# Tuning a helical minibinder against CheW

The target was CheW, a bacterial chemotaxis protein, here from Chroococcales, and the starting design was an 87-residue minibinder.

Target sequence: MKNTLVKSNAASVQQGSRSDRIASVKMIVFTVGTFNLALPIEIVYKVLNQIPVYGSGLNGVGIAHVGDLEVTVIDLHRQLFQSSIINETAKKGYLLILHSKSTDLYGIPVASVPVLMDLPLASIRVLPESYRSGDILQMATHVCYLPEEEPPLTIFLVNPEQMLQS

Starting design: NEELSEEELEIIREKEREFERLMKVYSKNRKKFSKEAREEFLEKINRFLTLFTKYELGLFTPGDIDEMVETVDQMKSILRENIDDFQ

Computed backbone of the complex, before any changes:
Amino acid sequence: MKNTLVKSNAASVQQGSRSDRIASVKMIVFTVGTFNLALPIEIVYKVLNQIPVYGSGLNGVGIAHVGDLEVTVIDLHRQLFQSSIINETAKKGYLLILHSKSTDLYGIPVASVPVLMDLPLASIRVLPESYRSGDILQMATHVCYLPEEEPPLTIFLVNPEQMLQS
Amino acid sequence: NEELSEEELEIIREKEREFERLMKVYSKNRKKFSKEAREEFLEKINRFLTLFTKYELGLFTPGDIDEMVETVDQMKSILRENIDDFQ
Repeated sequence: MKNTLVKSNAASVQQGSRSDRIASVKMIVFTVGTFNLALPIEIVYKVLNQIPVYGSGLNGVGIAHVGDLEVTVIDLHRQLFQSSIINETAKKGYLLILHSKSTDLYGIPVASVPVLMDLPLASIRVLPESYRSGDILQMATHVCYLPEEEPPLTIFLVNPEQMLQS
Repeated sequence: NEELSEEELEIIREKEREFERLMKVYSKNRKKFSKEAREEFLEKINRFLTLFTKYELGLFTPGDIDEMVETVDQMKSILRENIDDFQ
């Protein structure tokens, strides 16, 4: 705990650092197969449920219509596990919609609702580049382990650019 | 939590090196795997990385070493079943 109070003594104002303030990063956490993945909340556009996806059978890339917008859908489950969940998510799942660097929108079908979490920086470790030779490990940059969750939670922090480059 | 013997630390280092080698072998041979074999191997990757992250965070126990050794052995077994020349 690093709670050092610095006061400006025109007024005795204590800075708000307290023992309960833990350095953390706010992430959207979602599950693909057996993996929990995380992305920065800043790139999230929307989470919508029961969105039909069209044209995904060729290269794992499909299209969803959200109002007047056309969203490019990346079937991440198919990339990792060689099986699609798009039909299931169109019925009982979610589409996690993200901003890219351009103004384009990308969607990730997920079976469970994504959850906003504060991940303590102290619980995060870098994945060495030598590990990045597999499917999930091509896009993952860090691992977070949260022993206090029930069950304990392992979360892979993914690079959005790597994830969207398929 | 960080009360591991030097022998235990060397085992962890050896298994991490083996994991790196097995990942390279898997990556080069990924297309030879059925959907089921790939899913099984990905589960072992998840388990190994969970254990190694526990270790890096200072949360490792001696029982976790046994699980880490078993996970690496399971990864080798999966590779042997799917890759003819695997050493």

The binder lay against CheW with two helices. Helix 1 ran past the target's S130, Y131, D135 and L137. Helix 2 stretched from the target's F81 and Q82 across strands bearing F35, F156, V143, Y145 and R125, and the following loop reached P147.

All structures and binding effects here were computed, and however plausible, none was measured. Each step made one swap in the current lead, the best design up to that point.

## Step 1: L49→F

The binder's L49, in helix 2, sat among the target's L127, Y131, L137 and F156. With L49→F in place, the binder was predicted to bind far worse. No reliable bound structure emerged. Phenylalanine is hydrophobic too, but its rigid ring was probably too bulky for this pocket.

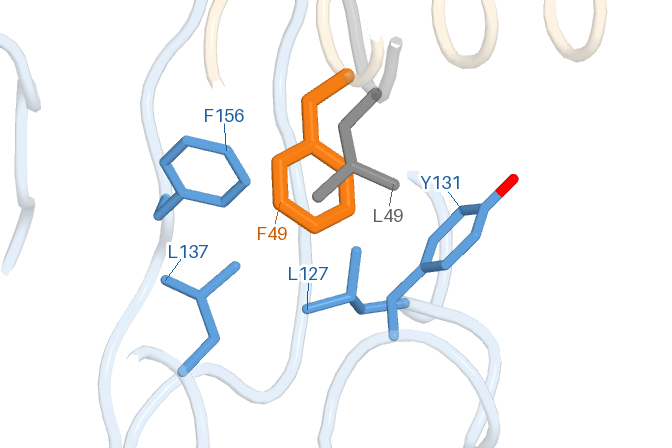
L49→F beside the target's L127, Y131, L137 and F156, with the old side chain gray, the new one orange and target residues blue. The close-ups each come from a single predicted structure, whose polar contacts are dashed; the text follows the consensus of the predictions, so the two can differ.

## Step 2: L49→N

The same pocket leucine next became asparagine, similar in size but polar. The L49→N variant was a worse predicted binder than the current lead. N49 touched only F156, while the binder's R38 lost its salt bridge to D135 and its T53 lost contact with Y145. An amide likely suited these greasy surroundings poorly.

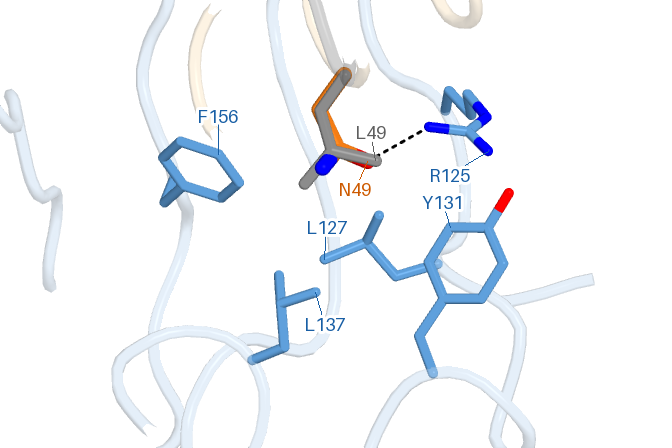
L49→N with the target's L127, Y131, L137 and F156.

## Step 3: K54→T

The binder's K54, in helix 2, rested against the target's Y145. With K54→T introduced, predicted affinity fell sharply. The complex could not be modelled with confidence. Threonine is short and less at home in a helix, so it may have been a poor substitute for lysine's long chain.

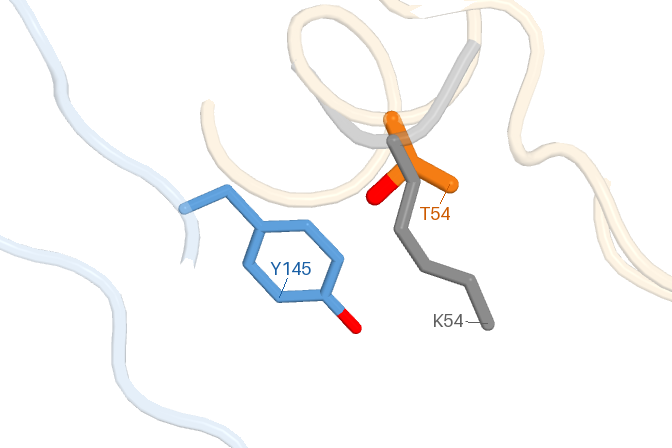
K54→T next to the target's Y145.

## Step 4: K54→F

Another swap of that lysine put an aromatic ring near the target's Y145. The model suggested that K54→F left affinity far lower than before. Again there was no dependable placement. Lysine's flexibility or charge may have mattered, though its contact with Y145 alone did not explain so large a loss.

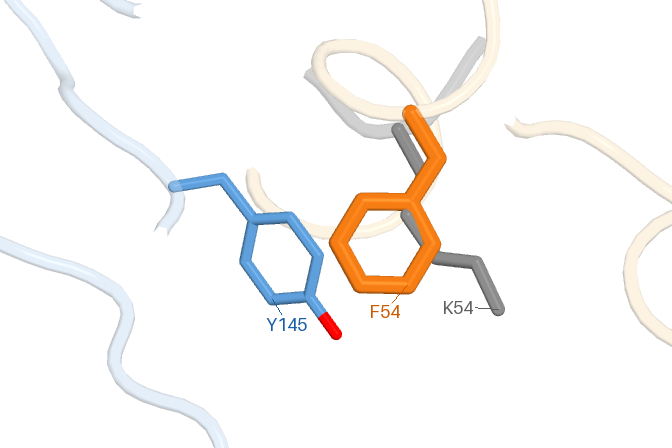
K54→F next to the target's Y145.

## Step 5: T53→Y

The binder's T53, in helix 2, contacted the target's V143 and Y145. With T53→Y in place, binding was expected to be much weaker. The binder found no convincing position, perhaps because tyrosine needed more room than lay between the helix and the target's strands.

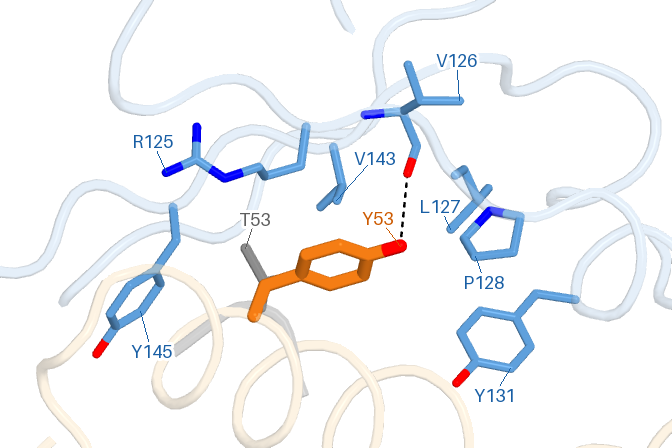
T53→Y among target residues including R125, V143 and Y145.

## Step 6: L57→Y

The binder's L57, at the end of helix 2, nestled against the target's S123, R125 and Y145. The L57→Y variant was predicted to be a far worse binder than the current lead. Its bound arrangement was uncertain. The large ring may not have fitted the niche that leucine occupied.

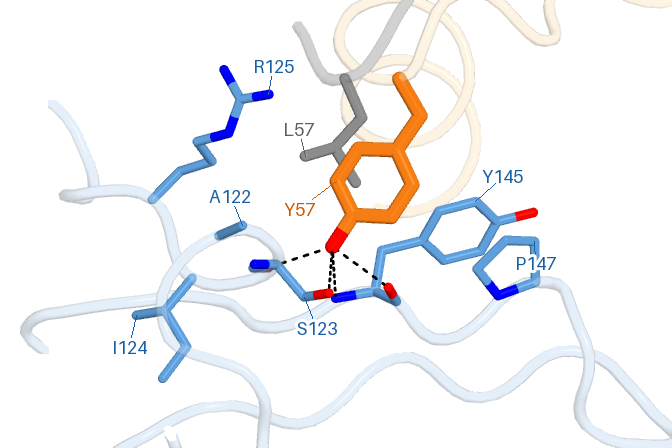
L57→Y with the target's S123, R125, Y145 and their neighbours.

## Step 7: E20→V

The binder's E20, in helix 1, hydrogen-bonded to the target's S130 and touched both S130 and Y131. With E20→V introduced, predicted affinity rose, and this variant became the current lead.

V20 gave up the hydrogen bond but still touched both residues. Elsewhere, the binder's F52 gained contact with P128, Y131 and V143, while its S27 no longer leaned on S133. A compact nonpolar group probably suited Y131's ring better than a charge that is costly to pull out of water.

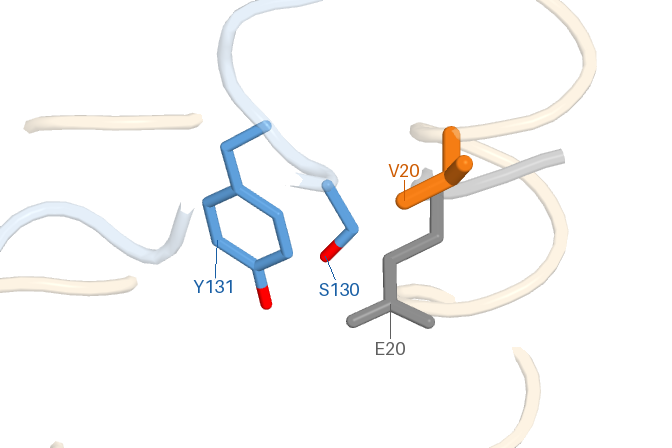
E20→V beside the target's S130 and Y131.

## Step 8: L57→V

In the new lead, the binder's L57 still met the target's S123, R125 and Y145. The model suggested that L57→V lowered affinity greatly. V57 kept S123 and R125 but no longer reached Y145. Being hydrophobic was apparently not enough without leucine's length.

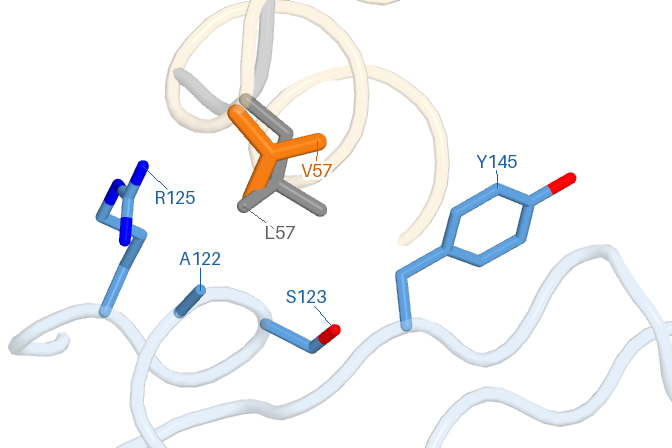
L57→V with the target's A122, S123, R125 and Y145.

## Step 9: L57→T

Threonine, shaped like valine but carrying a hydroxyl, was tried in the same niche. With L57→T in place, the binder was predicted to bind much less well. No trustworthy complex resulted. Threonine presumably shared valine's short reach while offering less nonpolar surface.

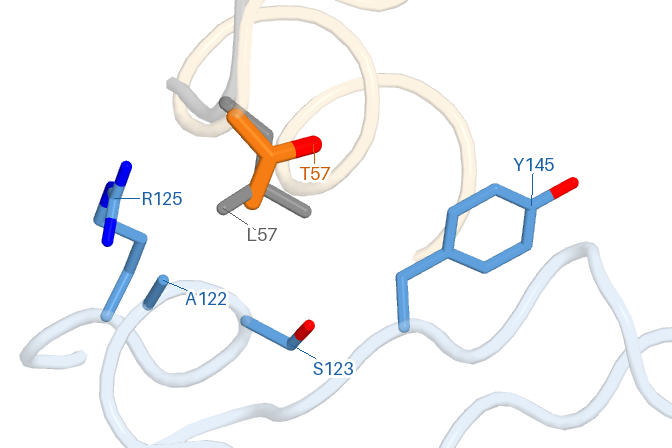
L57→T with the target's A122, S123, R125 and Y145.

## Step 10: L57→E

Glutamate in place of that leucine brought a negative charge near the target's R125. The L57→E variant was a far poorer predicted binder than the current lead. The model could not place it reliably, so there was no evidence of a salt bridge. Together, the swaps here suggested a need for leucine's particular size and nonpolar shape.

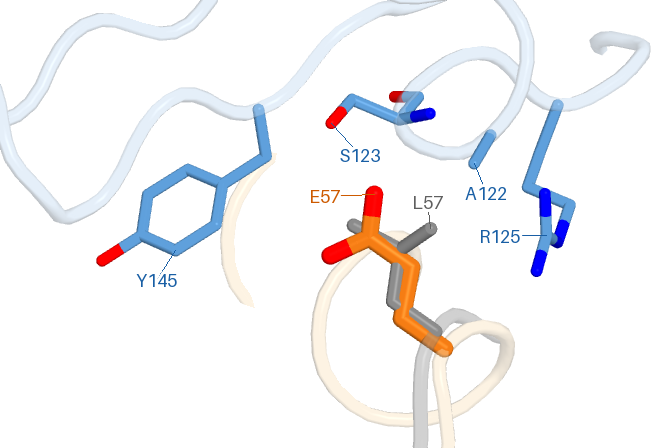
L57→E, laid onto the earlier design's pose, with the target's A122, S123, R125 and Y145.

## Step 11: E16→Y

The binder's E16, in helix 1, lay against the target's Y131 and hydrogen-bonded to it. With E16→Y introduced, computed affinity dropped steeply. The binding mode became unclear. Losing the carboxylate's hydrogen bond could have been responsible, as could crowding by the new ring.

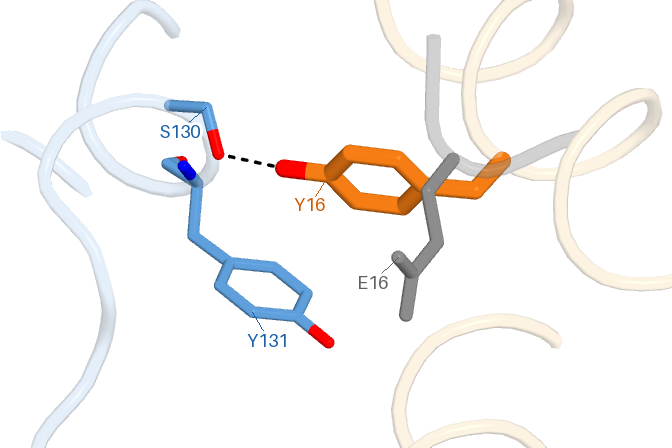
E16→Y beside the target's S130 and Y131.

## Step 12: N46→V

The binder's N46, in helix 2, touched the target's F35 and hydrogen-bonded to the backbone of T34. The model suggested that N46→V left affinity lower than before.

V46 touched F35 and F156 but could not form that hydrogen bond. The binder's F52 also lost P128 and V143, and its E56 lost a backbone hydrogen bond with R125. The added hydrophobic contact apparently did not make up for a polar anchor.

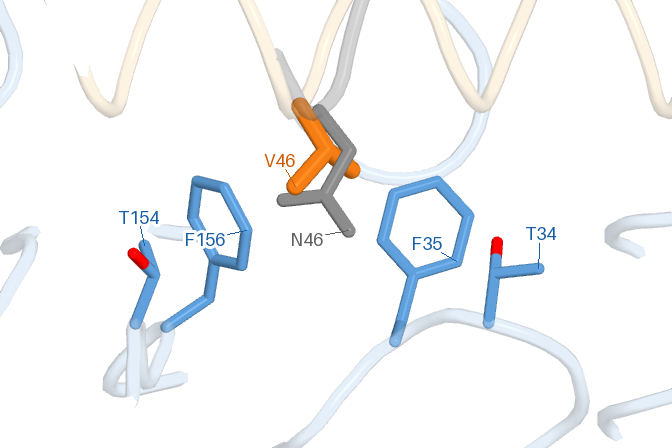
N46→V with the target's T34, F35, T154 and F156.

## Step 13: L59→Y

The binder's L59, in the loop after helix 2, touched only the target's Y145 in the current lead. With L59→Y in place, the binder was predicted to bind better, and the swap was carried forward alongside V20.

Y59 contacted both Y145 and P147. Aromatic rings pair well with proline, and this edge position probably had room for one. The binder also gained hydrogen bonds from S27 to the G134 backbone and from R38 to Q82, although V20 lost S130 and F52 lost P128 and Y131.

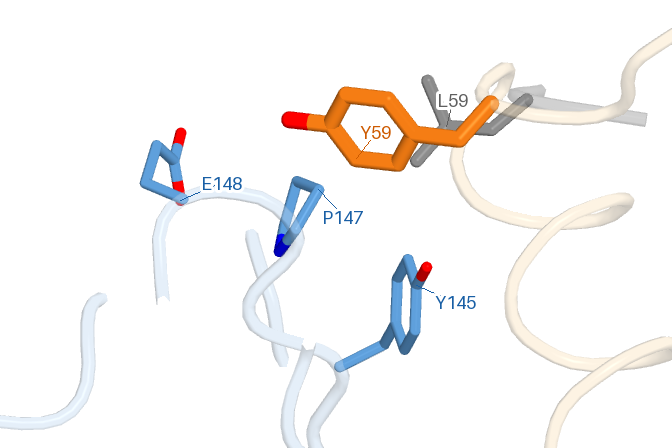
L59→Y with the target's Y145, P147 and E148.

## Step 14: R30→K

The binder's R30, in helix 1, lay against the target's D135, formed a salt bridge with it and hydrogen-bonded to the Q79 backbone. The R30→K variant was predicted to be about as good a binder as the current lead, which stayed unchanged.

K30 kept the salt bridge but not the bond to Q79, and the binder's S27 switched its hydrogen bond from the backbone of G134 to that of S133. The positive charge seemed to be the feature that counted.

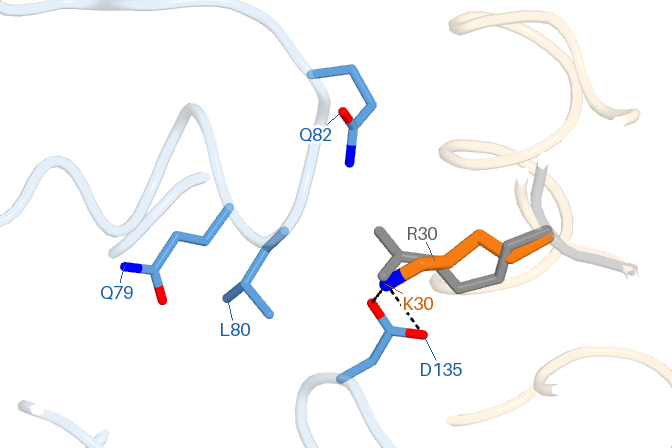
R30→K with the target's Q79, L80, Q82 and D135.

## Step 15: L49→I

In the current lead, the binder's L49 touched just the target's Y131 and F156. With L49→I introduced, predicted affinity rose, and the variant took over as the current lead.

I49 reached L127, Y131, L137, V143 and F156. Isoleucine has leucine's volume but branches nearer the backbone, which likely filled the pocket without phenylalanine's bulk or asparagine's polarity. The binder's V20 regained S130 and its S27 bonded to S133 instead of G134, while F19 lost L137 and R38 lost its hydrogen bond to Q82.

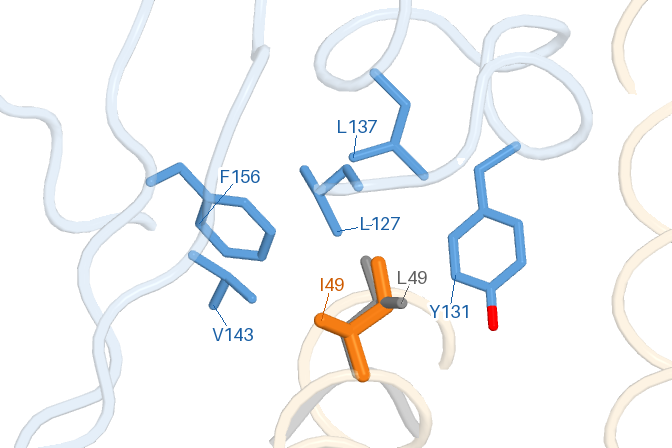
L49→I among the target's L127, Y131, L137, V143 and F156.

## Step 16: K54→E

This swap reversed the charge of the binder's K54, which still rested on the target's Y145. The model suggested that K54→E reduced affinity.

E54 kept that contact and added a hydrogen bond to Y145, and the binder's F19 regained L137. However, its Y26 lost a hydrogen bond to D135, I49 lost L137 and T50 no longer pressed against T154. A new local bond was thus no guarantee of a better interface. All the replacements here removed a positive charge, a possible common cause.

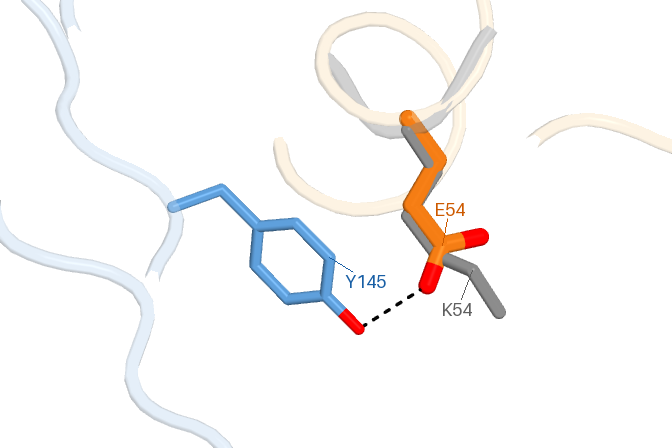
K54→E next to the target's Y145.

## Step 17: F52→Y

The binder's F52, in helix 2, only grazed the target's Y131. With F52→Y in place, the binder was expected to bind about as well, and the lead was unchanged. Y52 was similarly peripheral, so its hydroxyl probably had little to contribute or disturb.

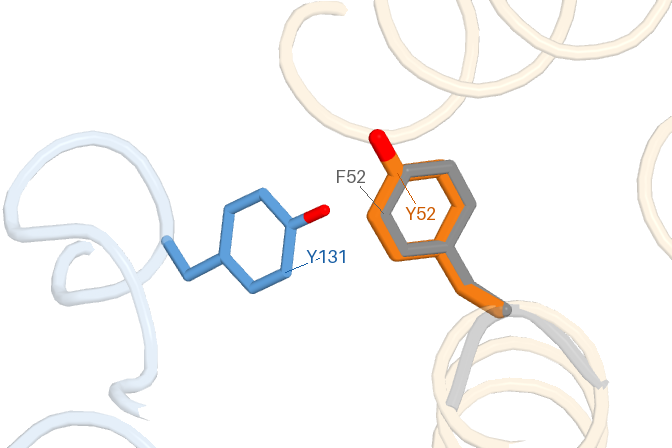
F52→Y near the target's Y131.

## What this target wants from a binder

The best design combined E20→V, L59→Y and L49→I. It was predicted to bind far better than the starting design, with a confidently modelled interface.

Final design: NEELSEEELEIIREKEREFVRLMKVYSKNRKKFSKEAREEFLEKINRFITLFTKYELGYFTPGDIDEMVETVDQMKSILRENIDDFQ

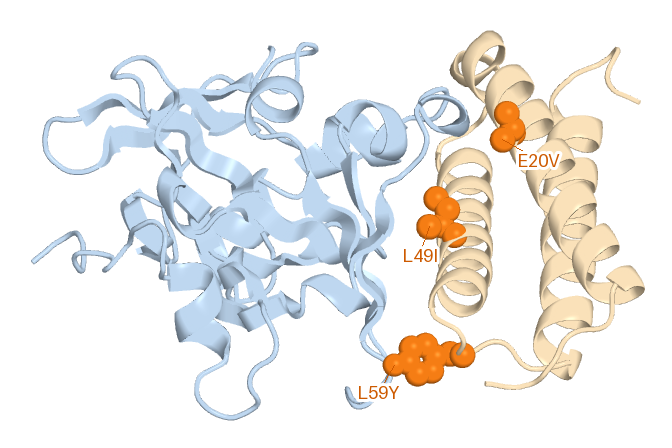
The final complex, with the target pale blue, the binder pale orange and the side chains that differ from the start as orange spheres.

Along binder helix 2, the predictions favored closely fitted side chains: isoleucine at 49 in the hydrophobic pocket, a small threonine at 53 over the target's V143 and Y145, and leucine at 57. They preferred asparagine at 46 for the T34 backbone and lysine at 54 beside Y145. A larger ring paid off at loop position 59, against Y145 and P147, while 52 accepted phenylalanine or tyrosine.

On helix 1, they favored glutamate at 16 and a small nonpolar residue at 20, both against the target's Y131, and either arginine or lysine at 30 for D135. The binder's L42 against F35 and F81, R38 against D135, and T50 against Y145 and T154 also supported the modelled interface but were never varied.

The predictions argued against aromatic swaps at 16, 49, 53, 54 and 57, a polar residue at 49, shorter or charged residues at 57, threonine or glutamate at 54, and trading the backbone hydrogen bond at 46 for hydrophobic contact.